User: The target is a galectin from Neoheterodontei, with this sequence: MVRRIKQPPVPFVHFMDTESIQVITIKGRAPHGASRFSVYLQRGADAEPHEIAFVFDARFNFGNDHNKIVTNSKKGGAWGKEEHRHLAFPFYHDQDFKIKITVDDDSFKMKVNGQTFLEYEQKLSMKSINCIRIQNDILIHEVKLM

The starting design is a 75-residue minibinder: MSPEAQELMEAARDSYLKARAFLEARAARPGLSEEEAARIRAEQQYLGEFYLAMVKYAFEQFGMTVEDYVEFQEQ

Folding the sequences together gives this model.
Amino acid sequence: MVRRIKQPPVPFVHFMDTESIQVITIKGRAPHGASRFSVYLQRGADAEPHEIAFVFDARFNFGNDHNKIVTNSKKGGAWGKEEHRHLAFPFYHDQDFKIKITVDDDSFKMKVNGQTFLEYEQKLSMKSINCIRIQNDILIHEVKLM
Amino acid sequence: MSPEAQELMEAARDSYLKARAFLEARAARPGLSEEEAARIRAEQQYLGEFYLAMVKYAFEQFGMTVEDYVEFQEQ
């Protein structure tokens, strides 16, 4: 089933059947002054979940980070190793973007604005994951789930 | 109702029902600690707040009427 949700409120918290979701597309914009925004594929809607298959964190200015991409996972309440901090930051304030996440058997593959950006190895089973959460400094134009 | 409102409300209802079933199943587990029970109650509250935020958004941004909402709930 293809589901298209236009201009949803933020935080966006959506429970989903992970068996039927293979591609997540987010069209959005980081407004002027945005510090960071994040996308979580997690178990349950908790802000501090015990299980996160994949988090993508785009940090314009957050803590000591400036223009950093951080990806991670959480298993049994424990964070893994942060990855992708070395990547060139592809977002700008007040500029529309499109994020496409493809859920493969072994990885999450992400494109930004039509270009391959990163691949994240799955560290825990998607069978336990039932929620997408998109939050912080983002204006969402559309979320598409296929 | 508008296609945008319909899509938002269908997504919100489907998400809410899945989330409620998930939380009810967790709440029914034997041996639940008080700490875990409290987290489940907090998550149930967030579930309701997110659903109501979607409903409010459909009213305010997509022109859903009270009549539309009542009819939707009866489907």

How does it sit on the target?

Advisor: Two helices make the contacts. All structures and binding outcomes here are computed predictions, not measurements.

On helix 1, A11 lies against the target's R3 and I5, and D14 forms a salt bridge with that arginine. The binder's S15 touches target H14 and F15 and hydrogen-bonds to the latter's backbone. Binder residues K18, A19 and F22 also gather around target F15.

On helix 2, R39 and E43 meet the target loop around A45 and D46. F50 rests on target V13 and M54 on target P9, while Y57 lies along the target's Q7, P8 and P9.

User: Is the mutant with A to E at position 11 a stronger or weaker binder than the starting design?

Advisor: Far weaker, by prediction. In the parent, meaning the best design so far, A11 fits against the target's strand residues R3 and I5. The mutant has no reliably modelled pose, so its contacts are unknown. Glutamate may be too large and polar for this spot, even with an arginine nearby.

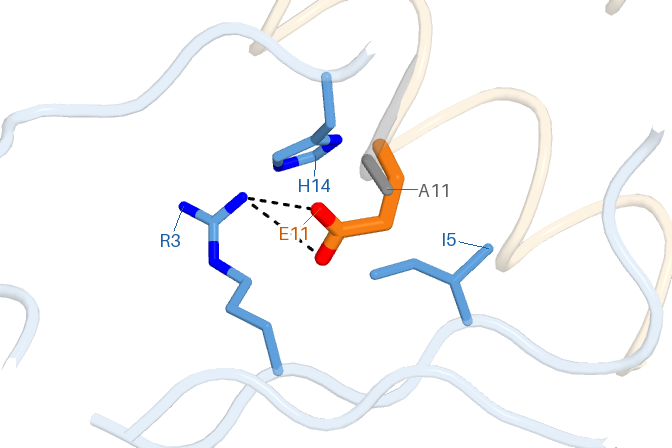
A to E at position 11, with the old side chain gray, the new one orange, and target R3, I5 and H14 blue. The close-ups each come from a single predicted structure, whose polar contacts are dashed; a bond that most other predictions lack is treated as absent in the text.

User: Is E to D at position 7 going to make binding worse?

Advisor: No, it is predicted to bind about equally, so the parent stays. Either acid on helix 1 only grazes target R4, leaving little for a shorter side chain to lose.

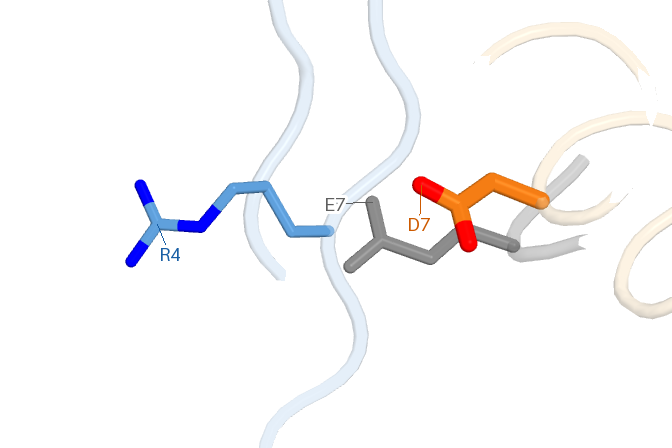
E to D at position 7, with target R4.

User: What happens to binding with D to L at position 14?

Advisor: It likely goes down sharply, and D14 stays. Leucine has no charge to sustain the salt bridge from helix 1 to target R3. That suggests the pairing is an anchor, though the mutant cannot be placed on the target with enough certainty to confirm the cause.

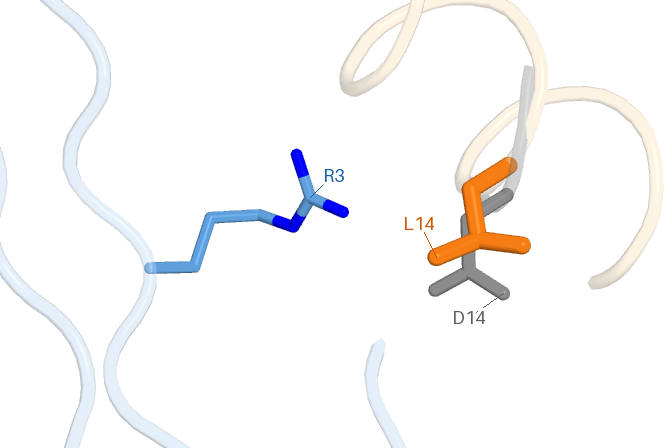
D to L at position 14, with target R3.

User: What's the effect of E to Q at position 43?

Advisor: Neutral, as modelled. On helix 2, E43 touches target G44 and A45 and hydrogen-bonds to the A45 backbone, but sits near the negative charge of target D46. Glutamine rests against D46 without that repulsion, yet gives up the old contacts. Binder A11 also loses target R3, and binder F22 loses target F15 and G44. Relief and losses may cancel, and the change is not kept.

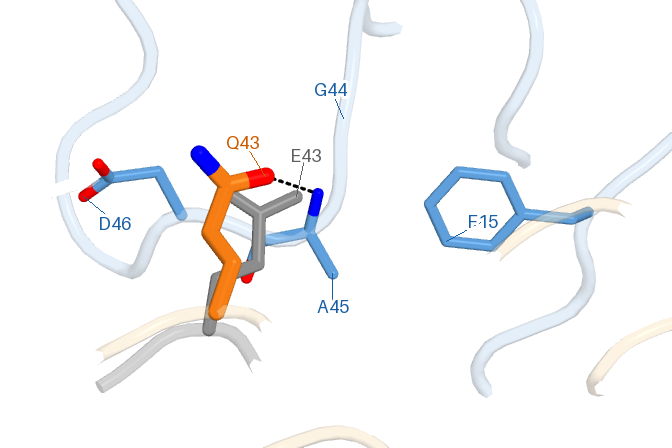
E to Q at position 43, with target F15, G44, A45 and D46.

User: Should F to L at position 62 be considered a downgrade from the parent?

Advisor: No, it is essentially a lateral move in the predictions. F62 on helix 2 only brushes target K6 and Q7, and leucine makes no lasting contact. Binder F50 gains target P9, while a few contacts elsewhere lapse, including binder E43's hydrogen bond. The ring seems to add little, and the parent stands.

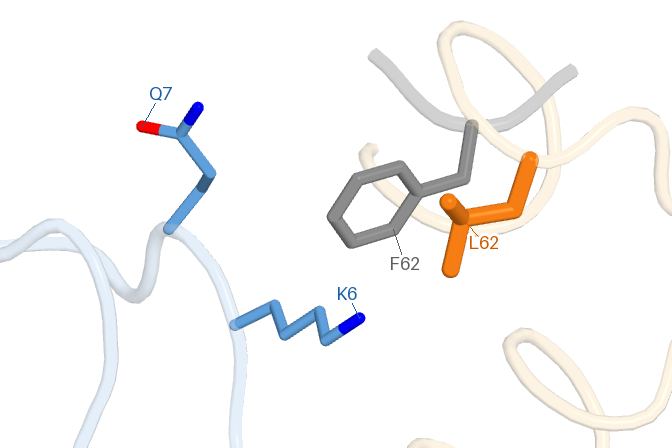
F to L at position 62, with target K6 and Q7.

User: Does A to G at position 19 leave the target bound more firmly?

Advisor: Yes, much more firmly by prediction, and this mutant becomes the parent. Alanine's methyl group on helix 1 presses on target F15. Glycine hardly touches that ring, but L47 on binder helix 2 now reaches it. Glycine usually costs a helix some stability, so a plausible reading is that removing the methyl more than repays this by letting the ring settle between the helices.

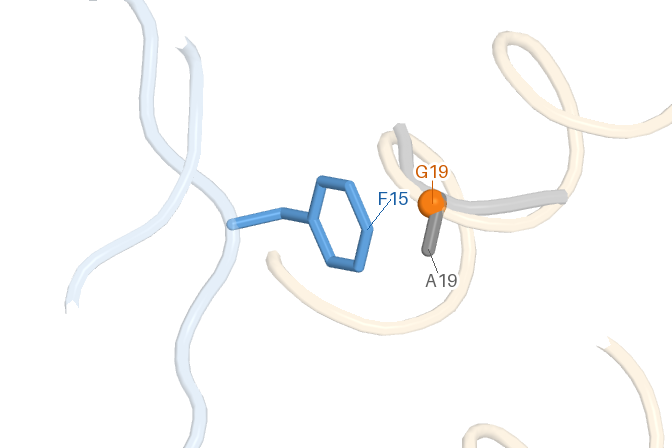
A to G at position 19, with target F15.

User: Does R to E at position 26 give a stronger or weaker binder than this parent?

Advisor: A stronger one is predicted, and the change carries forward. R26 on helix 1 has no stable partner on the target, whereas glutamate forms a salt bridge with the target's loop residue R43. Offering an opposite charge to that arginine probably explains the gain in this parent.

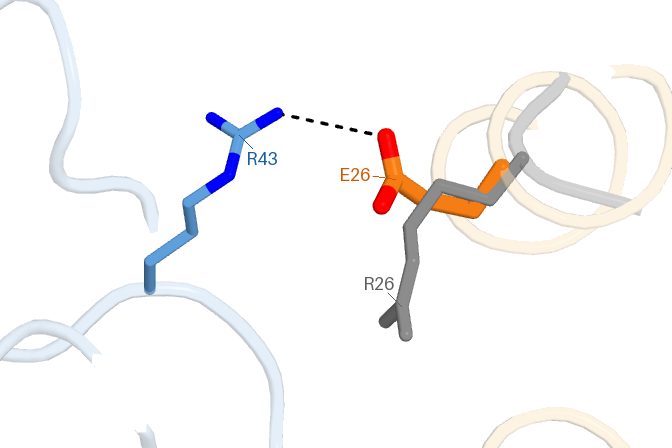
R to E at position 26, with target R43.

User: Is the mutant with A to H at position 11 going to bind worse?

Advisor: Yes, far worse in the model, so A11 stays. Alanine touches target I5 in this parent, while histidine reaches R3, I5 and H14. Binder Y46 gains target A45, but binder K18 ends up near target R3, positive beside positive. Since glutamate also fares badly here, the likely lesson is that this position has room only for a small side chain.

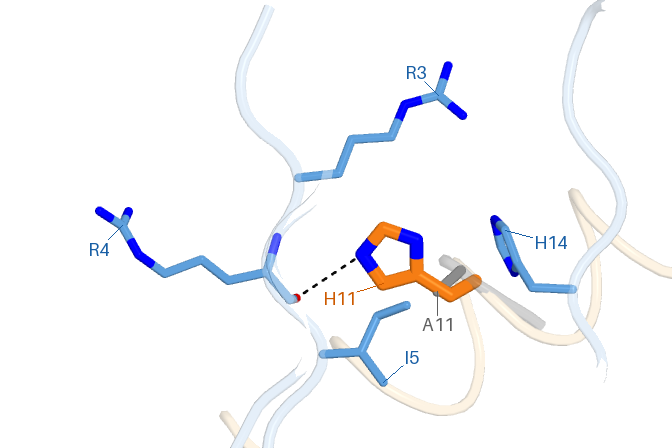
A to H at position 11, with target R3, R4, I5 and H14.

User: What happens to binding with E to V at position 4?

Advisor: It likely stays put. E4, early in helix 1, skims target K6. Valine sits against that lysine, and binder F62 picks up target Q7, but these contacts apparently add too little to matter. The parent keeps E4.

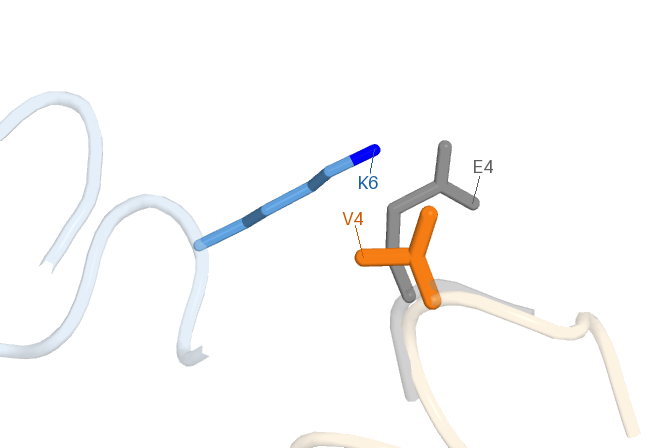
E to V at position 4, with target K6.

User: What's the effect of E to D at position 26?

Advisor: Negative, by prediction. Aspartate keeps the charge but loses the salt bridge to target R43, presumably because it is one carbon shorter. A new contact between binder Y46 and target A45 does not compensate, and E26 stays.

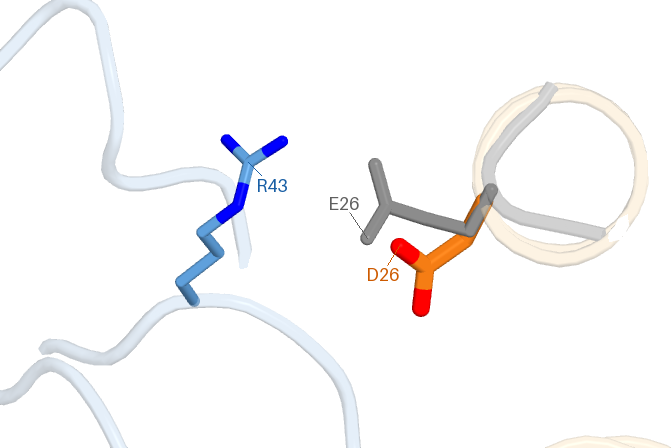
E to D at position 26, with target R43.

User: On the current parent, does E to D at position 7 count as a downgrade?

Advisor: No, the computed result is again a lateral move. Glutamate lightly touches target R4 and K6, and aspartate keeps only the glancing contact with R4. Binder D14 fits more closely against target R3, with no evident benefit, so E7 remains.

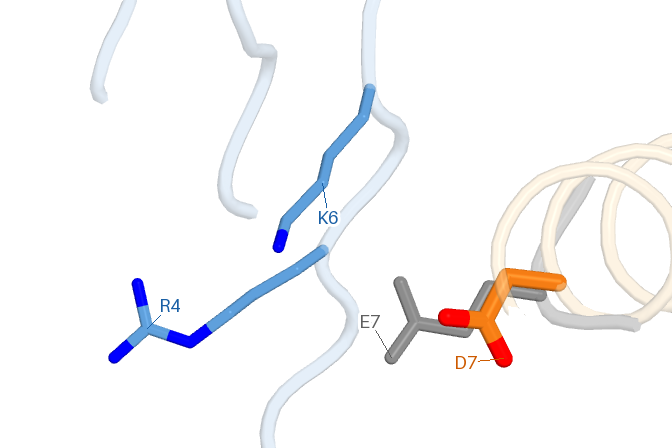
E to D at position 7, with target R4 and K6.

User: Is the target held more firmly with E to R at position 24?

Advisor: No, it is expected to be held just as firmly. Neither side chain at this helix 1 position engages the target consistently, which probably explains why reversing the charge matters so little. The parent is unchanged.

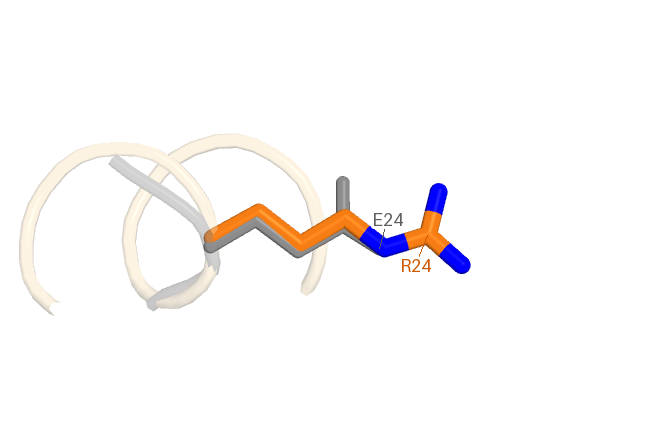
E to R at position 24, with no target residue close enough to draw.

User: Is the mutant with Y to S at position 57 stronger or weaker than the parent?

Advisor: Stronger, as predicted, and it becomes the parent. The tyrosine on helix 2 lies against target Q7, P8 and P9 and hydrogen-bonds to the Q7 backbone. Serine gives up the packing but keeps a hydrogen bond to that backbone.

Helix 1 gains contacts too: E4 meets target K6, L8 meets target I5, and E7 forms a salt bridge with target R3. On helix 2, E43 loses target G44. The smaller side chain may let the binder sit closer to the target's N-terminal strand.

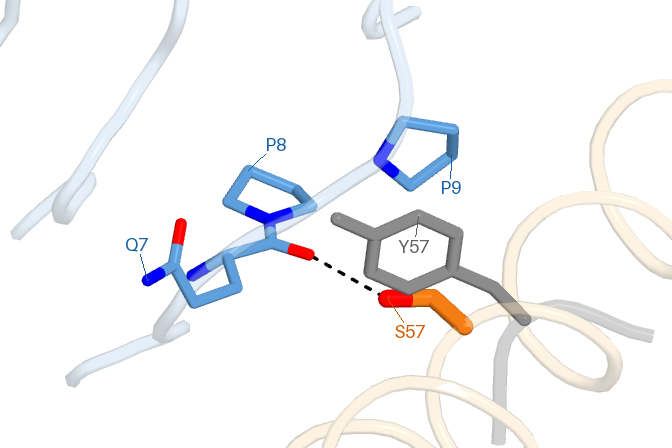
Y to S at position 57, with target Q7, P8 and P9.

User: Is E to K at position 26 going to make binding worse?

Advisor: No, predicted binding is about equal, and E26 stays. Lysine finds no regular partner, so the salt bridge to target R43 disappears, and binder Q61 also loses target Q7. The contacts don't explain why this is tolerated when aspartate is not. The parent now carries S57 and may depend less on the bridge, but that is only an inference.

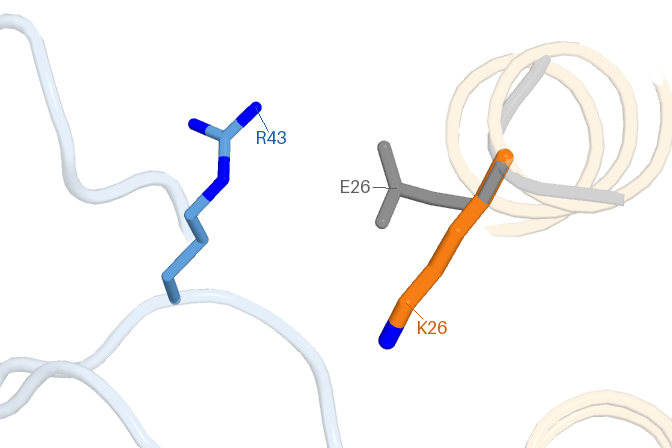
E to K at position 26, with target R43.

User: What happens to binding with S to F at position 15?

Advisor: It likely falls a long way, so the serine is kept. From helix 1, it touches target H14 and hydrogen-bonds to the backbone of target F15. The new phenylalanine contacts target V13, H14 and F15, but has no hydroxyl for that bond. The binder shifts, and its E7, L8 and M54 lose target R3, I5 and F12 respectively. Bulk this close to the strand probably pushes the helices out of place.

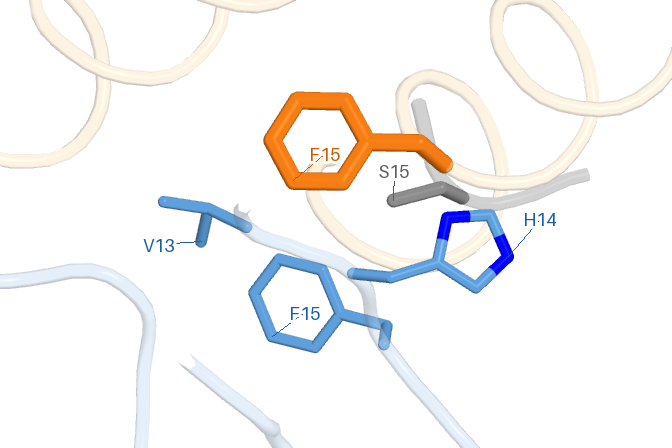
S to F at binder position 15, with target V13, H14 and F15.

User: What does F to L at position 50 do to binding?

Advisor: Neutral is the prediction. Both side chains rest on target V13 from helix 2, suggesting that a hydrophobic group suffices without an aromatic ring. Binder Y46 gains target A45, while binder L8 and Q61 lose target I5 and Q7. The parent keeps F50.

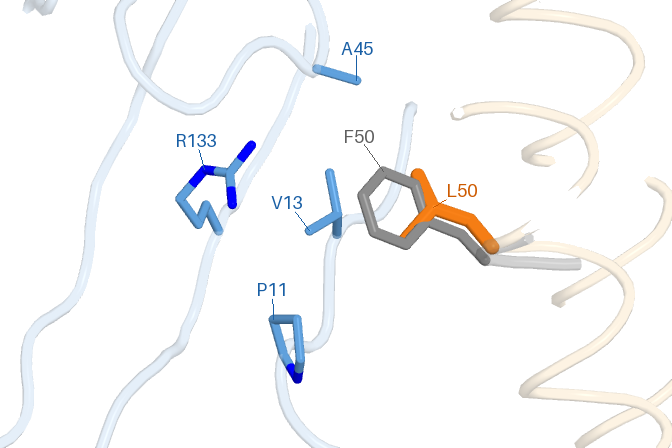
F to L at position 50, with target P11, V13, A45 and R133.

User: Which design comes out best overall?

Advisor: The one combining A to G at position 19, R to E at position 26 and Y to S at position 57. It is predicted to bind far better than the start, with a confidently modelled interface.

Its sequence is: MSPEAQELMEAARDSYLKGRAFLEAEAARPGLSEEEAARIRAEQQYLGEFYLAMVKSAFEQFGMTVEDYVEFQEQ

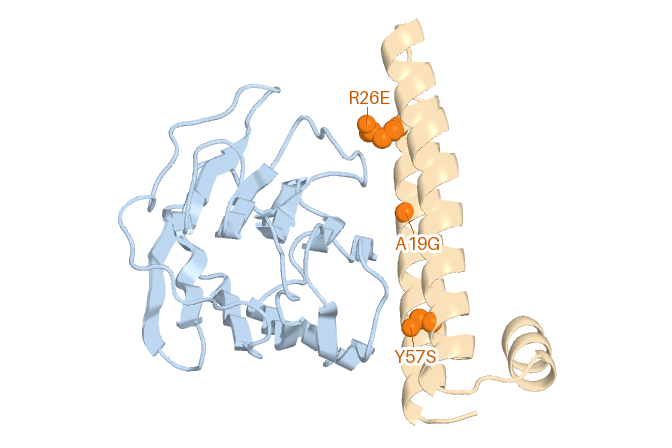
The final complex, with the target pale blue, the binder pale orange, and side chains that differ from the start as orange spheres.

User: What does this target want from a binder?

Advisor: The predictions favor small side chains where the helices come close to the target: alanine at 11 against target R3 and I5, glycine at 19 beside target F15, and serines at 15 and 57 that bond to the target backbone. Around them, hydrophobic residues supply the packing, with L8 on target I5, F22 and L47 on target F15, M54 on target P9 and F12, and either phenylalanine or leucine at 50 on target V13.

They also favor acids facing the target's arginines. Aspartate at 14, paired with R3, appears important. Glutamate at 26 reaches R43 where aspartate does not, though lysine does about as well once S57 is present. Binder positions 4, 7, 24, 43 and 62 tolerate the changes tried. The main things to avoid, by these predictions, are larger side chains at binder positions 11 and 15 and a hydrophobic replacement for the acid at 14.